Mutations in a minibinder against GldC

The target was GldC, a bacterial gliding motility protein, although the sequence used may cover only one domain. The site combined a helical face with two loop regions, one of them the C-terminal tail. All effects described here, and the structures behind them, were computed at the binding interface rather than measured.

Target sequence: MKKSEIKFIITLDDKKIPEKIEWDASVIQEQTTAANAVMIALWDAKEKNTLRIDLWTKSMMKEDMKKFYHQSFLCMADNFERATGDVETSRAMQNFAQTLGEKMNLVMENKFVALKNN

Starting binder, 93 residues: RTRLLRILEQLQAAVGDLVDKIEAKQQAPNFILVRFRYRVGGKPRSVLVRLAEIRRLSGNGDSPDILRAAIEYILENADELARLFPSNYRVEN

In silico complex, binder last:
Amino acid sequence: MKKSEIKFIITLDDKKIPEKIEWDASVIQEQTTAANAVMIALWDAKEKNTLRIDLWTKSMMKEDMKKFYHQSFLCMADNFERATGDVETSRAMQNFAQTLGEKMNLVMENKFVALKNN
Amino acid sequence: RTRLLRILEQLQAAVGDLVDKIEAKQQAPNFILVRFRYRVGGKPRSVLVRLAEIRRLSGNGDSPDILRAAIEYILENADELARLFPSNYRVEN
């Protein structure tokens, strides 16, 4: 039986506002990495509801928060398909993420490319 | 995109001899997904990884040796990384 650990350390200022967020995962490396925002969603199987922990530091810029949300939607759509096999709903989520990206001027071509050999 | 090609050139220089193909796509600004296609014991294997994770593990160093070490670690530990961080790492069959 193997165990893995993910640790978050939140430094608060005098008014208990997050000033610094550091995280570490034992499988990747044994040193902390800084972040300006974190989203955690936990499924309570007993109560069948989602507990959320959403934190960001004082230095997190609003434009970066928009990017953070957009990237999170892209990941959720992809993970939803892998977790459920529901391609139709995942496509709807992808389309919504595209709409959000367009509204926030974050749209990219989103197509794999490779180096041309020979 | 010119940026994706420059990234692919860096990755090719670091691990081109370890893999069959390297692909990348930009899903959003600074949000780039890289796919490594390679073989383990003759069997094809494909790993998707966020460029940001490669750079984090390399300490933002971009020399071929530093990038190679980070990528080798990712490929060796891909199953566990994908289990813990499914949005950053994925193993494809």
């Amino acid at each position: 039986m193997k165990k893995s650990e993910i640790k978050f350390i939140i430094t608060l200022d005098d008014k208990k506002i997050p000033e610094k967020i550091e995280w570490d995962a034992s499988v990747i490396q044994e040193q902390t990495t800084a972040a300006n925002a974190v989203m955690i969603a936990l499924w309570d199987a007993k109560e069948k509801n989602t507990l959320r922990i959403d934190l960001w530091t004082k230095s997190m810029m609003k434009e970066d928060m928009k990017k953070f949300y957009h990237q999170s939607f892209l990941c959720m759509a992809d993970n939803f398909e892998r977790a459920t096999g529901d391609v139709e709903t995942s496509r709807a989520m992808q389309n919504f993420a595209q709409t959000l990206g367009e509204k926030m001027n974050l749209v990219m071509e989103n197509k794999f490319v490779a180096l041309k050999n020979n | 995109r010119t940026r994706l090609l420059r990234i692919l050139e860096q990755l090719q220089a670091a691990v081109g001899d370890l893999v069959d193909k390297i692909e990348a796509k930009q899903q959003a600004p600074n949000f780039i997904l890289v796919r490594f296609r390679y073989r383990v014991g003759g069997k094809p294997r494909s790993v998707l990884v966020r460029l940001a994770e490669i750079r984090r593990l390399s300490g933002n160093g971009d020399s071929p040796d530093i990038l190679r070490a980070a990528i080798e670690y990712i490929l060796e530990n891909a199953d566990e990384l994908a289990r813990l961080f499914p949005s950053n790492y994925r193993v494809e069959n």

In the starting model, the binder's first helix and first strand held the target's tail, with a backbone hydrogen bond from binder Ala24 to target Val113. Binder Phe31 lay on the helical face, and the binder's third helix covered target Val27 and Ile28. Each mutant was made from, and compared with, the best design so far, called the parent.

1. Following Q26H/G59R, predicted binding was enhanced. In the binder's first strand, His26 packed on target Met108 as Gln26 had. Loop residue Gly59 had made no steady contact, whereas Arg59 reached target Gln31. That added reach may explain the gain, though neither mutation was tested alone. This mutant became the parent.

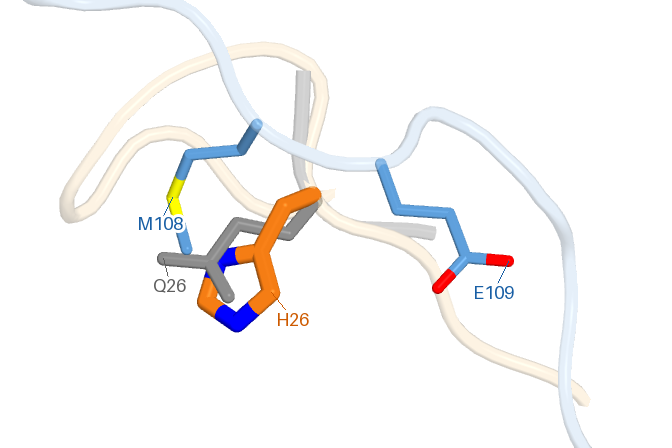
Q26H beside target Met108 and Glu109, with the old side chain gray, the new one orange and target residues blue. These views use one predicted model apiece and draw its polar contacts as dashes; the discussion ignores those that don't recur across predictions.

2. Introduced into this parent, A28V/R56S was a major setback for predicted binding, and no reliable complex was modelled. Binder Ala28 had sat lightly against target His70, Leu74, Leu106 and Met108, where a branched side chain may not fit. Arg56, in the second helix, had packed on target Trp23 and Thr33, which serine is probably too short to reach.

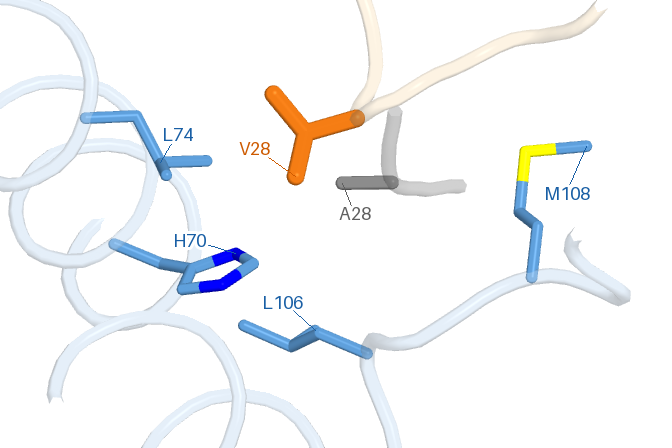
A28V among target His70, Leu74, Leu106 and Met108.

3. Under R3E/P29M, the modelled interface became stronger. Binder position 3 made no steady contact either way. Loop residue Pro29 had rested on target Leu106 and Met108; Met29 packed on Lys67 and Leu106, and its backbone hydrogen-bonded to Gln71 and to the Leu106 backbone. Binder Asn30 also gained a hydrogen bond to target Lys67. Replacing proline frees a backbone NH and relaxes the loop, a plausible source of the gain. Both mutations were carried forward.

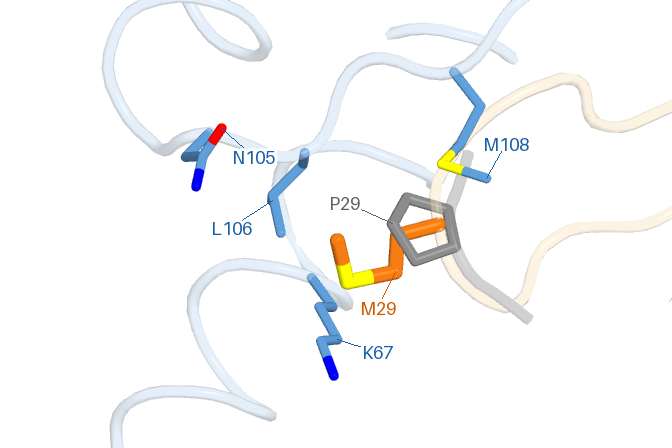
P29M with target Lys67, Asn105, Leu106 and Met108.

4. Following L84R/N88Y, predicted binding was sharply reduced. Leu84, in the binder's third helix, had covered target Val27, but Arg84 found no steady partner, and Tyr88 only grazed target Trp23. Packing on target Ile28, Thr33 and Cys75 was also lost. A charged side chain was probably a poor cover for this hydrophobic patch.

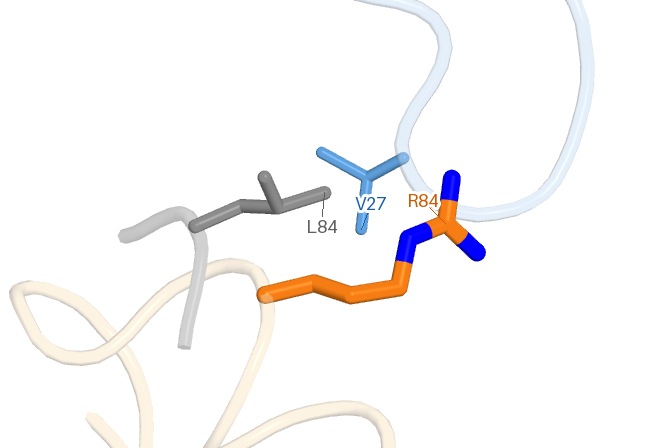
L84R next to target Val27.

5. In the models, L5R/R35L/L57S/F85E was a severe setback for binding, leaving no dependable pose. Binder Phe85 had packed on target Val27 and Ile28, where a carboxylate would be costly to bury, and Arg35 had lain on target Phe112. The two replaced leucines had been peripheral. Blame could not be assigned among the four mutations.

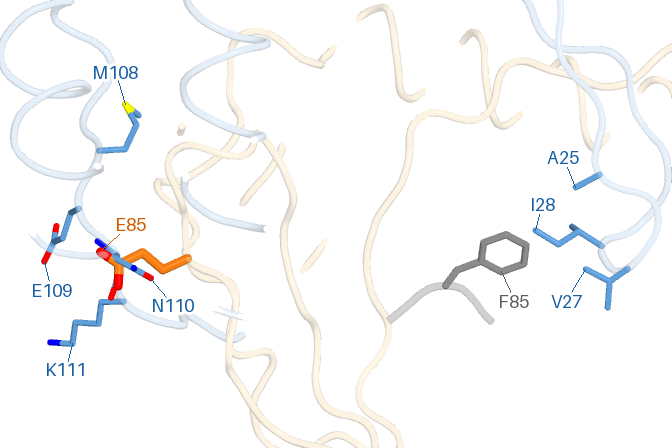
F85E overlaid on the parent's pose, near target Ala25, Val27 and Ile28.

6. Under I22F/Q27M, the predicted interface became much weaker. Both first-strand positions had been marginal and stayed so: Phe22 skimmed target Ala114, and Met27 skimmed target Leu74. Binder Arg50 even gained a hydrogen bond to target Gln71. The contacts did not explain the loss.

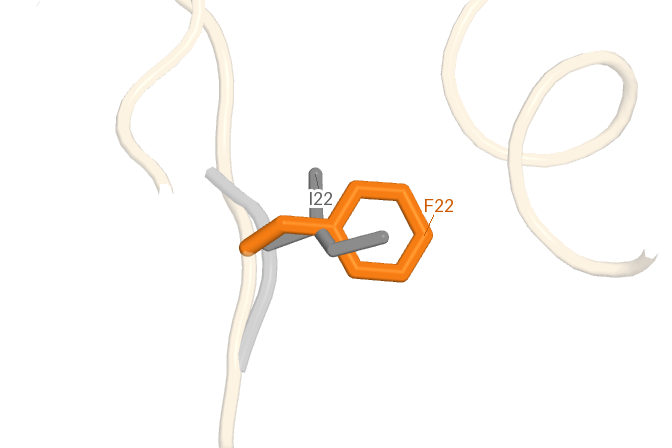
I22F, with no target residue near enough to be drawn.

7. Following L33F/R35V, computed binding fell steeply, and the binder could not be placed with confidence. Both second-strand residues had faced target Phe112, Leu33 loosely and Arg35 closely. Valine may have been too short to replace the arginine's long stem, or phenylalanine may have crowded the ring.

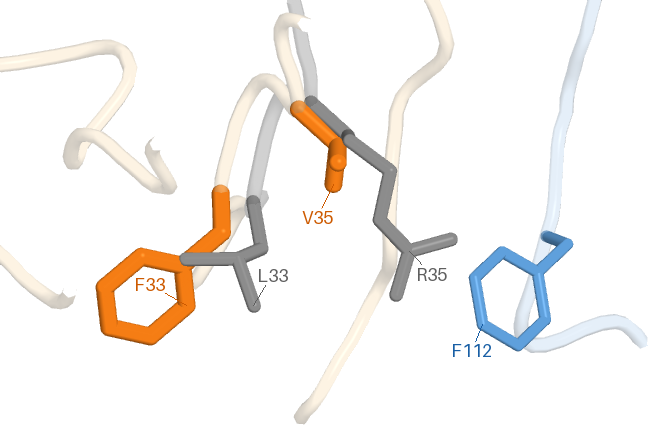
R35V and L33F around target Phe112.

8. E23A/R50S was predicted to be a large setback for binding, with no trustworthy pose. Binder Glu23 had packed on target Phe112, while third-strand Arg50 had only brushed target Cys75. Shortening Glu23 may have left part of the Phe112 ring uncovered.

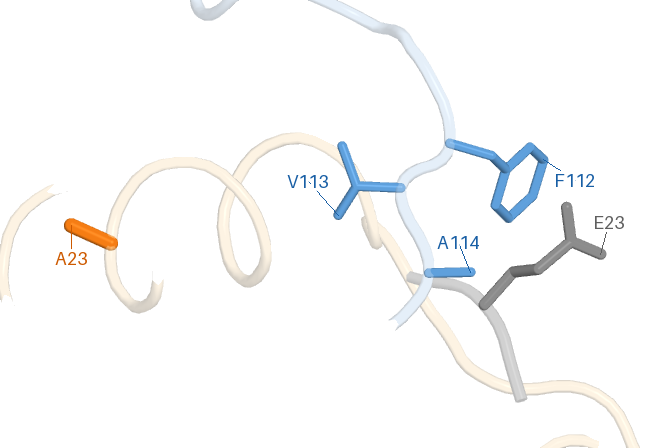
E23A overlaid on the parent's pose, beside target Phe112, Val113 and Ala114.

9. Under R1K/E23I, the modelled interface became far weaker, again without a reliable placement. The first mutation was conservative, at a terminus that scarcely met target Val113. Suspicion therefore fell on binder position 23, where neither a small nor a branched hydrophobic residue seemed to replace glutamate against target Phe112.

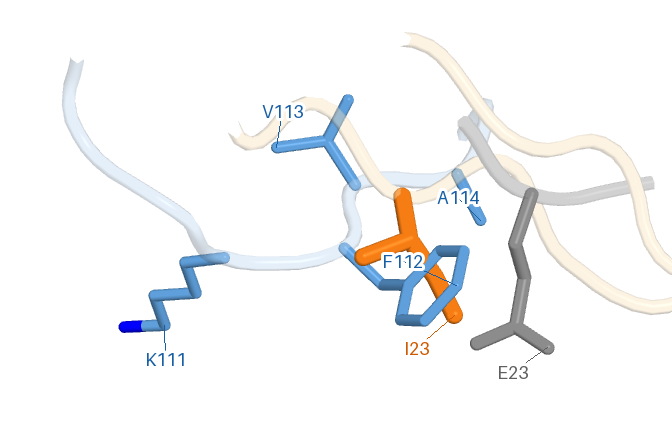
E23I overlaid on the parent's pose, along target Lys111 to Ala114.

10. Following H26L/S87G, predicted binding was greatly reduced, and the pose became uncertain. Binder His26 had packed on target Met108. Loop residue Ser87 had packed on target Cys75 and hydrogen-bonded to Asn79; glycine has no hydroxyl and could also loosen the loop. Either change might have been responsible.

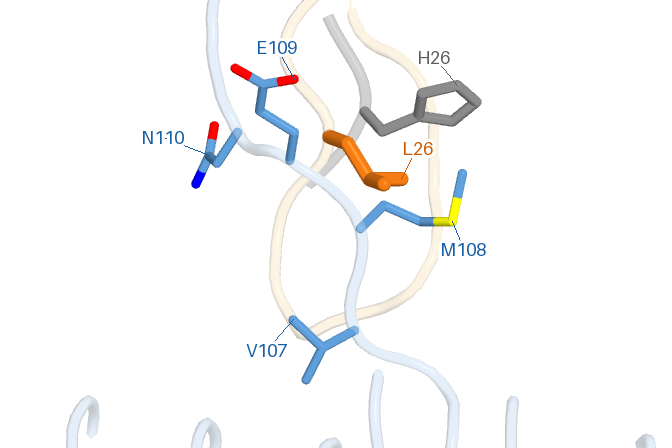
H26L overlaid on the parent's pose, along target Val107 to Asn110.

11. Introduced together, L8K/L57I/E80R/P86I were a major setback for modelled binding and gave no convincing complex. Leu8, in the binder's first helix, had packed on target Val113, Ala114 and Leu115, while the other three sites made only glancing contacts. Placing a charge against that nonpolar stretch was the likeliest cause.

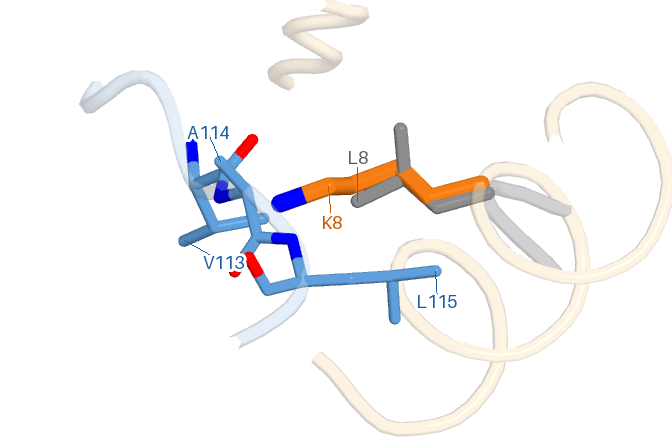
L8K overlaid on the parent's pose, against target Val113, Ala114 and Leu115.

12. Under L5N/L8F, the predicted interface became weaker. Binder Phe8 kept all of leucine's partners, while Asn5 lost a faint touch on target Leu115. Binder Glu23 and Leu33 gained packing on the tail, but Leu4 and Glu9 lost theirs, and Asn30 lost its bond to target Lys67. The larger ring may have shifted the first helix.

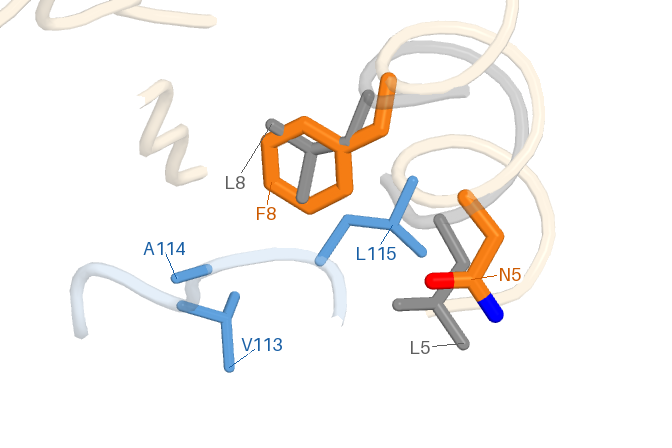
L8F and L5N beside target Val113, Ala114 and Leu115.

13. Following A28T/S87G, computed binding was strongly reduced. Binder Thr28 made more contact than alanine had, packing on target His70 and Leu74 and hydrogen-bonding to His70 and the Leu106 backbone. However, binder Phe31 came off target Leu74, and Gly87 lacked serine's hydrogen bond to target Asn79. The new bonds apparently did not offset these losses.

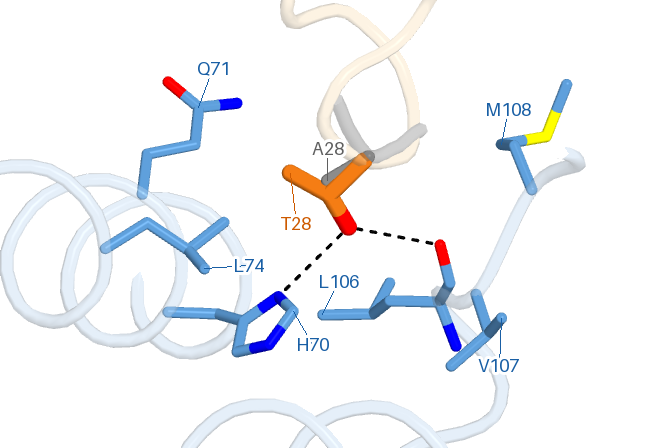
A28T surrounded by target His70, Gln71, Leu74, Leu106 and Met108.

14. H26L/N30D/L57E/S87G was a severe setback for predicted binding, with no credible pose. It repeated the mutations of mutant 10, which had already lost the pose, so it said little about the other two. Binder Asp30 might have paired with target Lys67 in place of asparagine's hydrogen bond, but no rescue appeared.

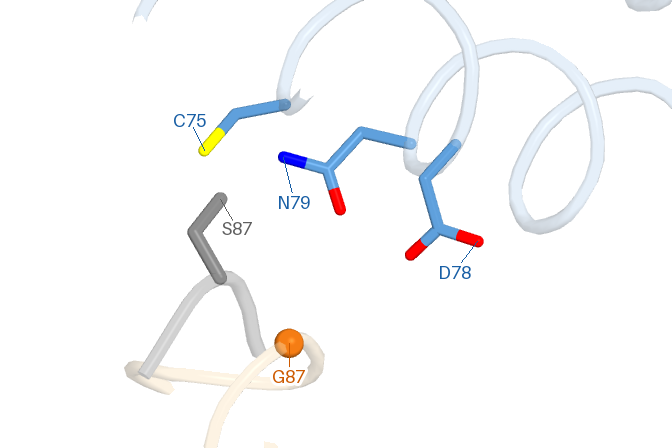
S87G overlaid on the parent's pose, near target Cys75, Asp78 and Asn79.

15. Under M29P/F31T, the computed interface became much weaker, and the binder's position was left in doubt. Proline removed the backbone NH at binder position 29, and threonine removed the ring that had covered target Gln71, Leu74 and Cys75. Since earlier parents had tolerated Pro29, losing Phe31 probably contributed.

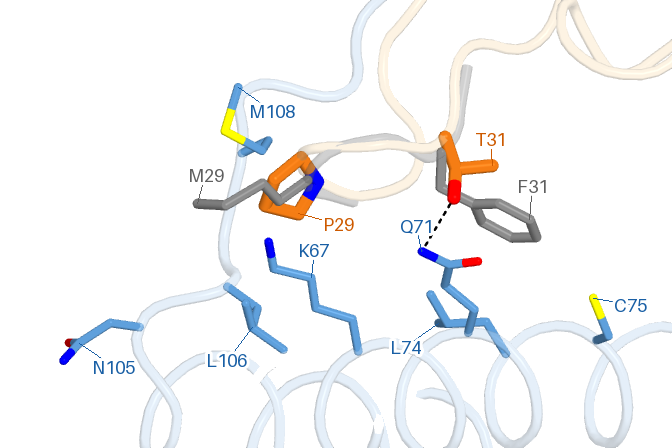
M29P and F31T with target Lys67, Gln71, Leu74, Cys75 and Leu106.

16. Following H26M/R50K, predicted binding was reduced. Binder Met26 still packed on target Met108, and Lys50 brushed target Cys75 as arginine had. Binder Met29 and Tyr73 even gained contacts, so the contacts offered no reason for the decline.

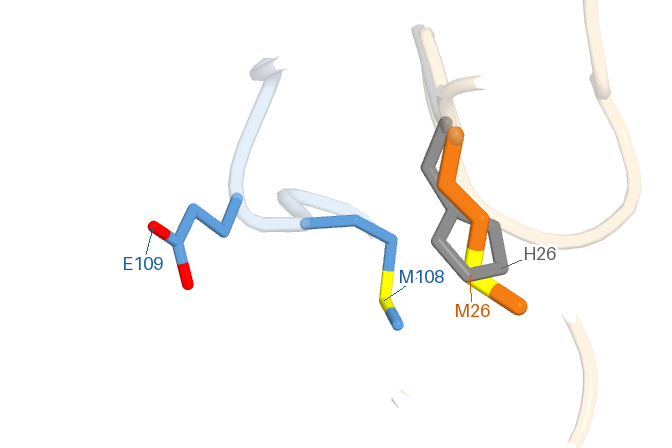
H26M beside target Met108 and Glu109.

17. Introduced into the parent, L5E/K21W/L57F/R90E was an improvement for predicted binding. In the binder's first strand, Lys21 had hardly reached target Ala114, whereas Trp21 packed on Ala114 and Asn118. Glu5 settled on target Leu115, and Phe57 remained peripheral. Glu90 gave up arginine's salt bridge to target Asp78, but also ended its like-charge approach to target Arg82, on which binder Pro86 now packed. Broader coverage of the tail may have outweighed the lost bridge, though no mutation was isolated. This mutant became the parent.

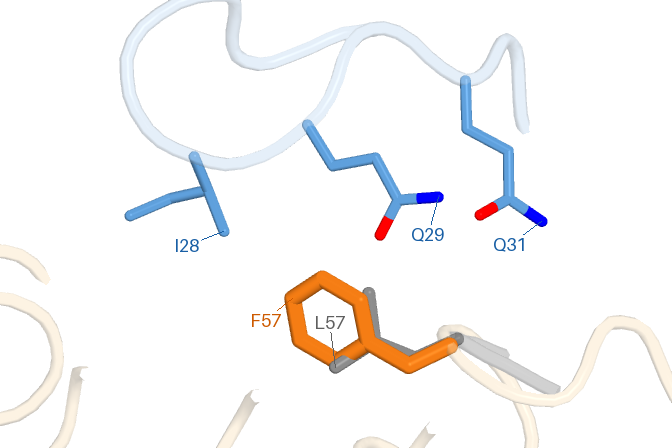
L57F near target Ile28, Gln29 and Gln31.

18. Under I22P/Q27L, the modelled interface became far weaker, and no pose was reliable. In the new parent, the backbone of binder Ile22 had hydrogen-bonded to target Asn118, and Gln27 had packed on target Leu74. Proline, which lacks an NH and suits strands poorly, may have disrupted the strand holding the tail.

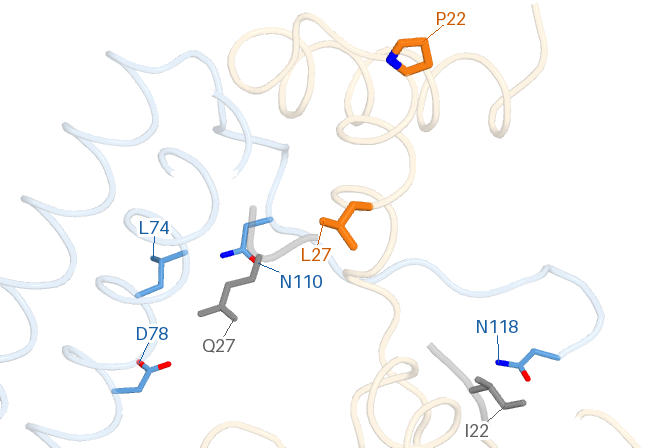
Q27L and I22P overlaid on the parent's pose, with target Leu74, Asp78, Asn110 and Asn118.

19. Following E9Y/Q27Y, predicted binding was reduced. Binder Tyr9 kept the packing on target Leu115, while Tyr27 kept that on target Leu74 and added a hydrogen bond to Asp78. The contacts did not account for the drop.

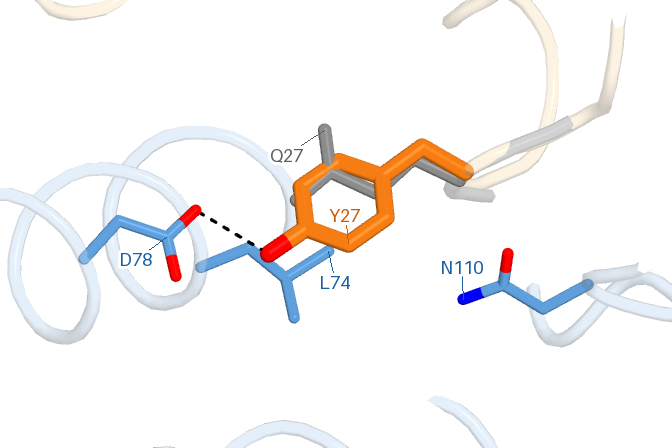
Q27Y with target Leu74, Asp78 and Asn110.

The best design was mutant 17, carrying R3E/L5E/K21W/Q26H/P29M/L57F/G59R/R90E. It was predicted to bind far better than the starting binder, with a confidently modelled interface.

Final binder: RTELERILEQLQAAVGDLVDWIEAKHQAMNFILVRFRYRVGGKPRSVLVRLAEIRRFSRNGDSPDILRAAIEYILENADELARLFPSNYEVEN

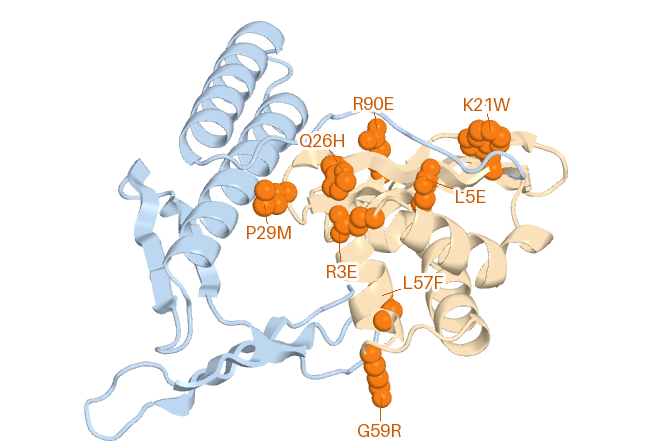
The final complex, with the target pale blue, the binder pale orange and side chains that differ from the start as orange spheres.

The predictions favored a binder that held the target's tail through backbone pairing at Ala24, with leucine at binder position 8 and a broad aromatic at 21. Target Phe112 was best surrounded by the long side chains of binder Glu23, Lys25 and Arg35. Near the target's helical face, the models preferred histidine at binder position 26, glutamine at 27, a small residue at 28, methionine with its free backbone NH at 29, an aromatic at 31 and a hydroxyl at 87. The target's other loop region suited hydrophobic Leu81, Leu84 and Phe85 on the binder, flanked by long arginines at 56 and 59.

The predictions disfavored charges at binder positions 8, 84 and 85, proline in the first strand, and shortened side chains around target Phe112. Extra hydrogen bonds did not guarantee a better result. Because every mutant combined several changes, these preferences for individual positions remained inferences.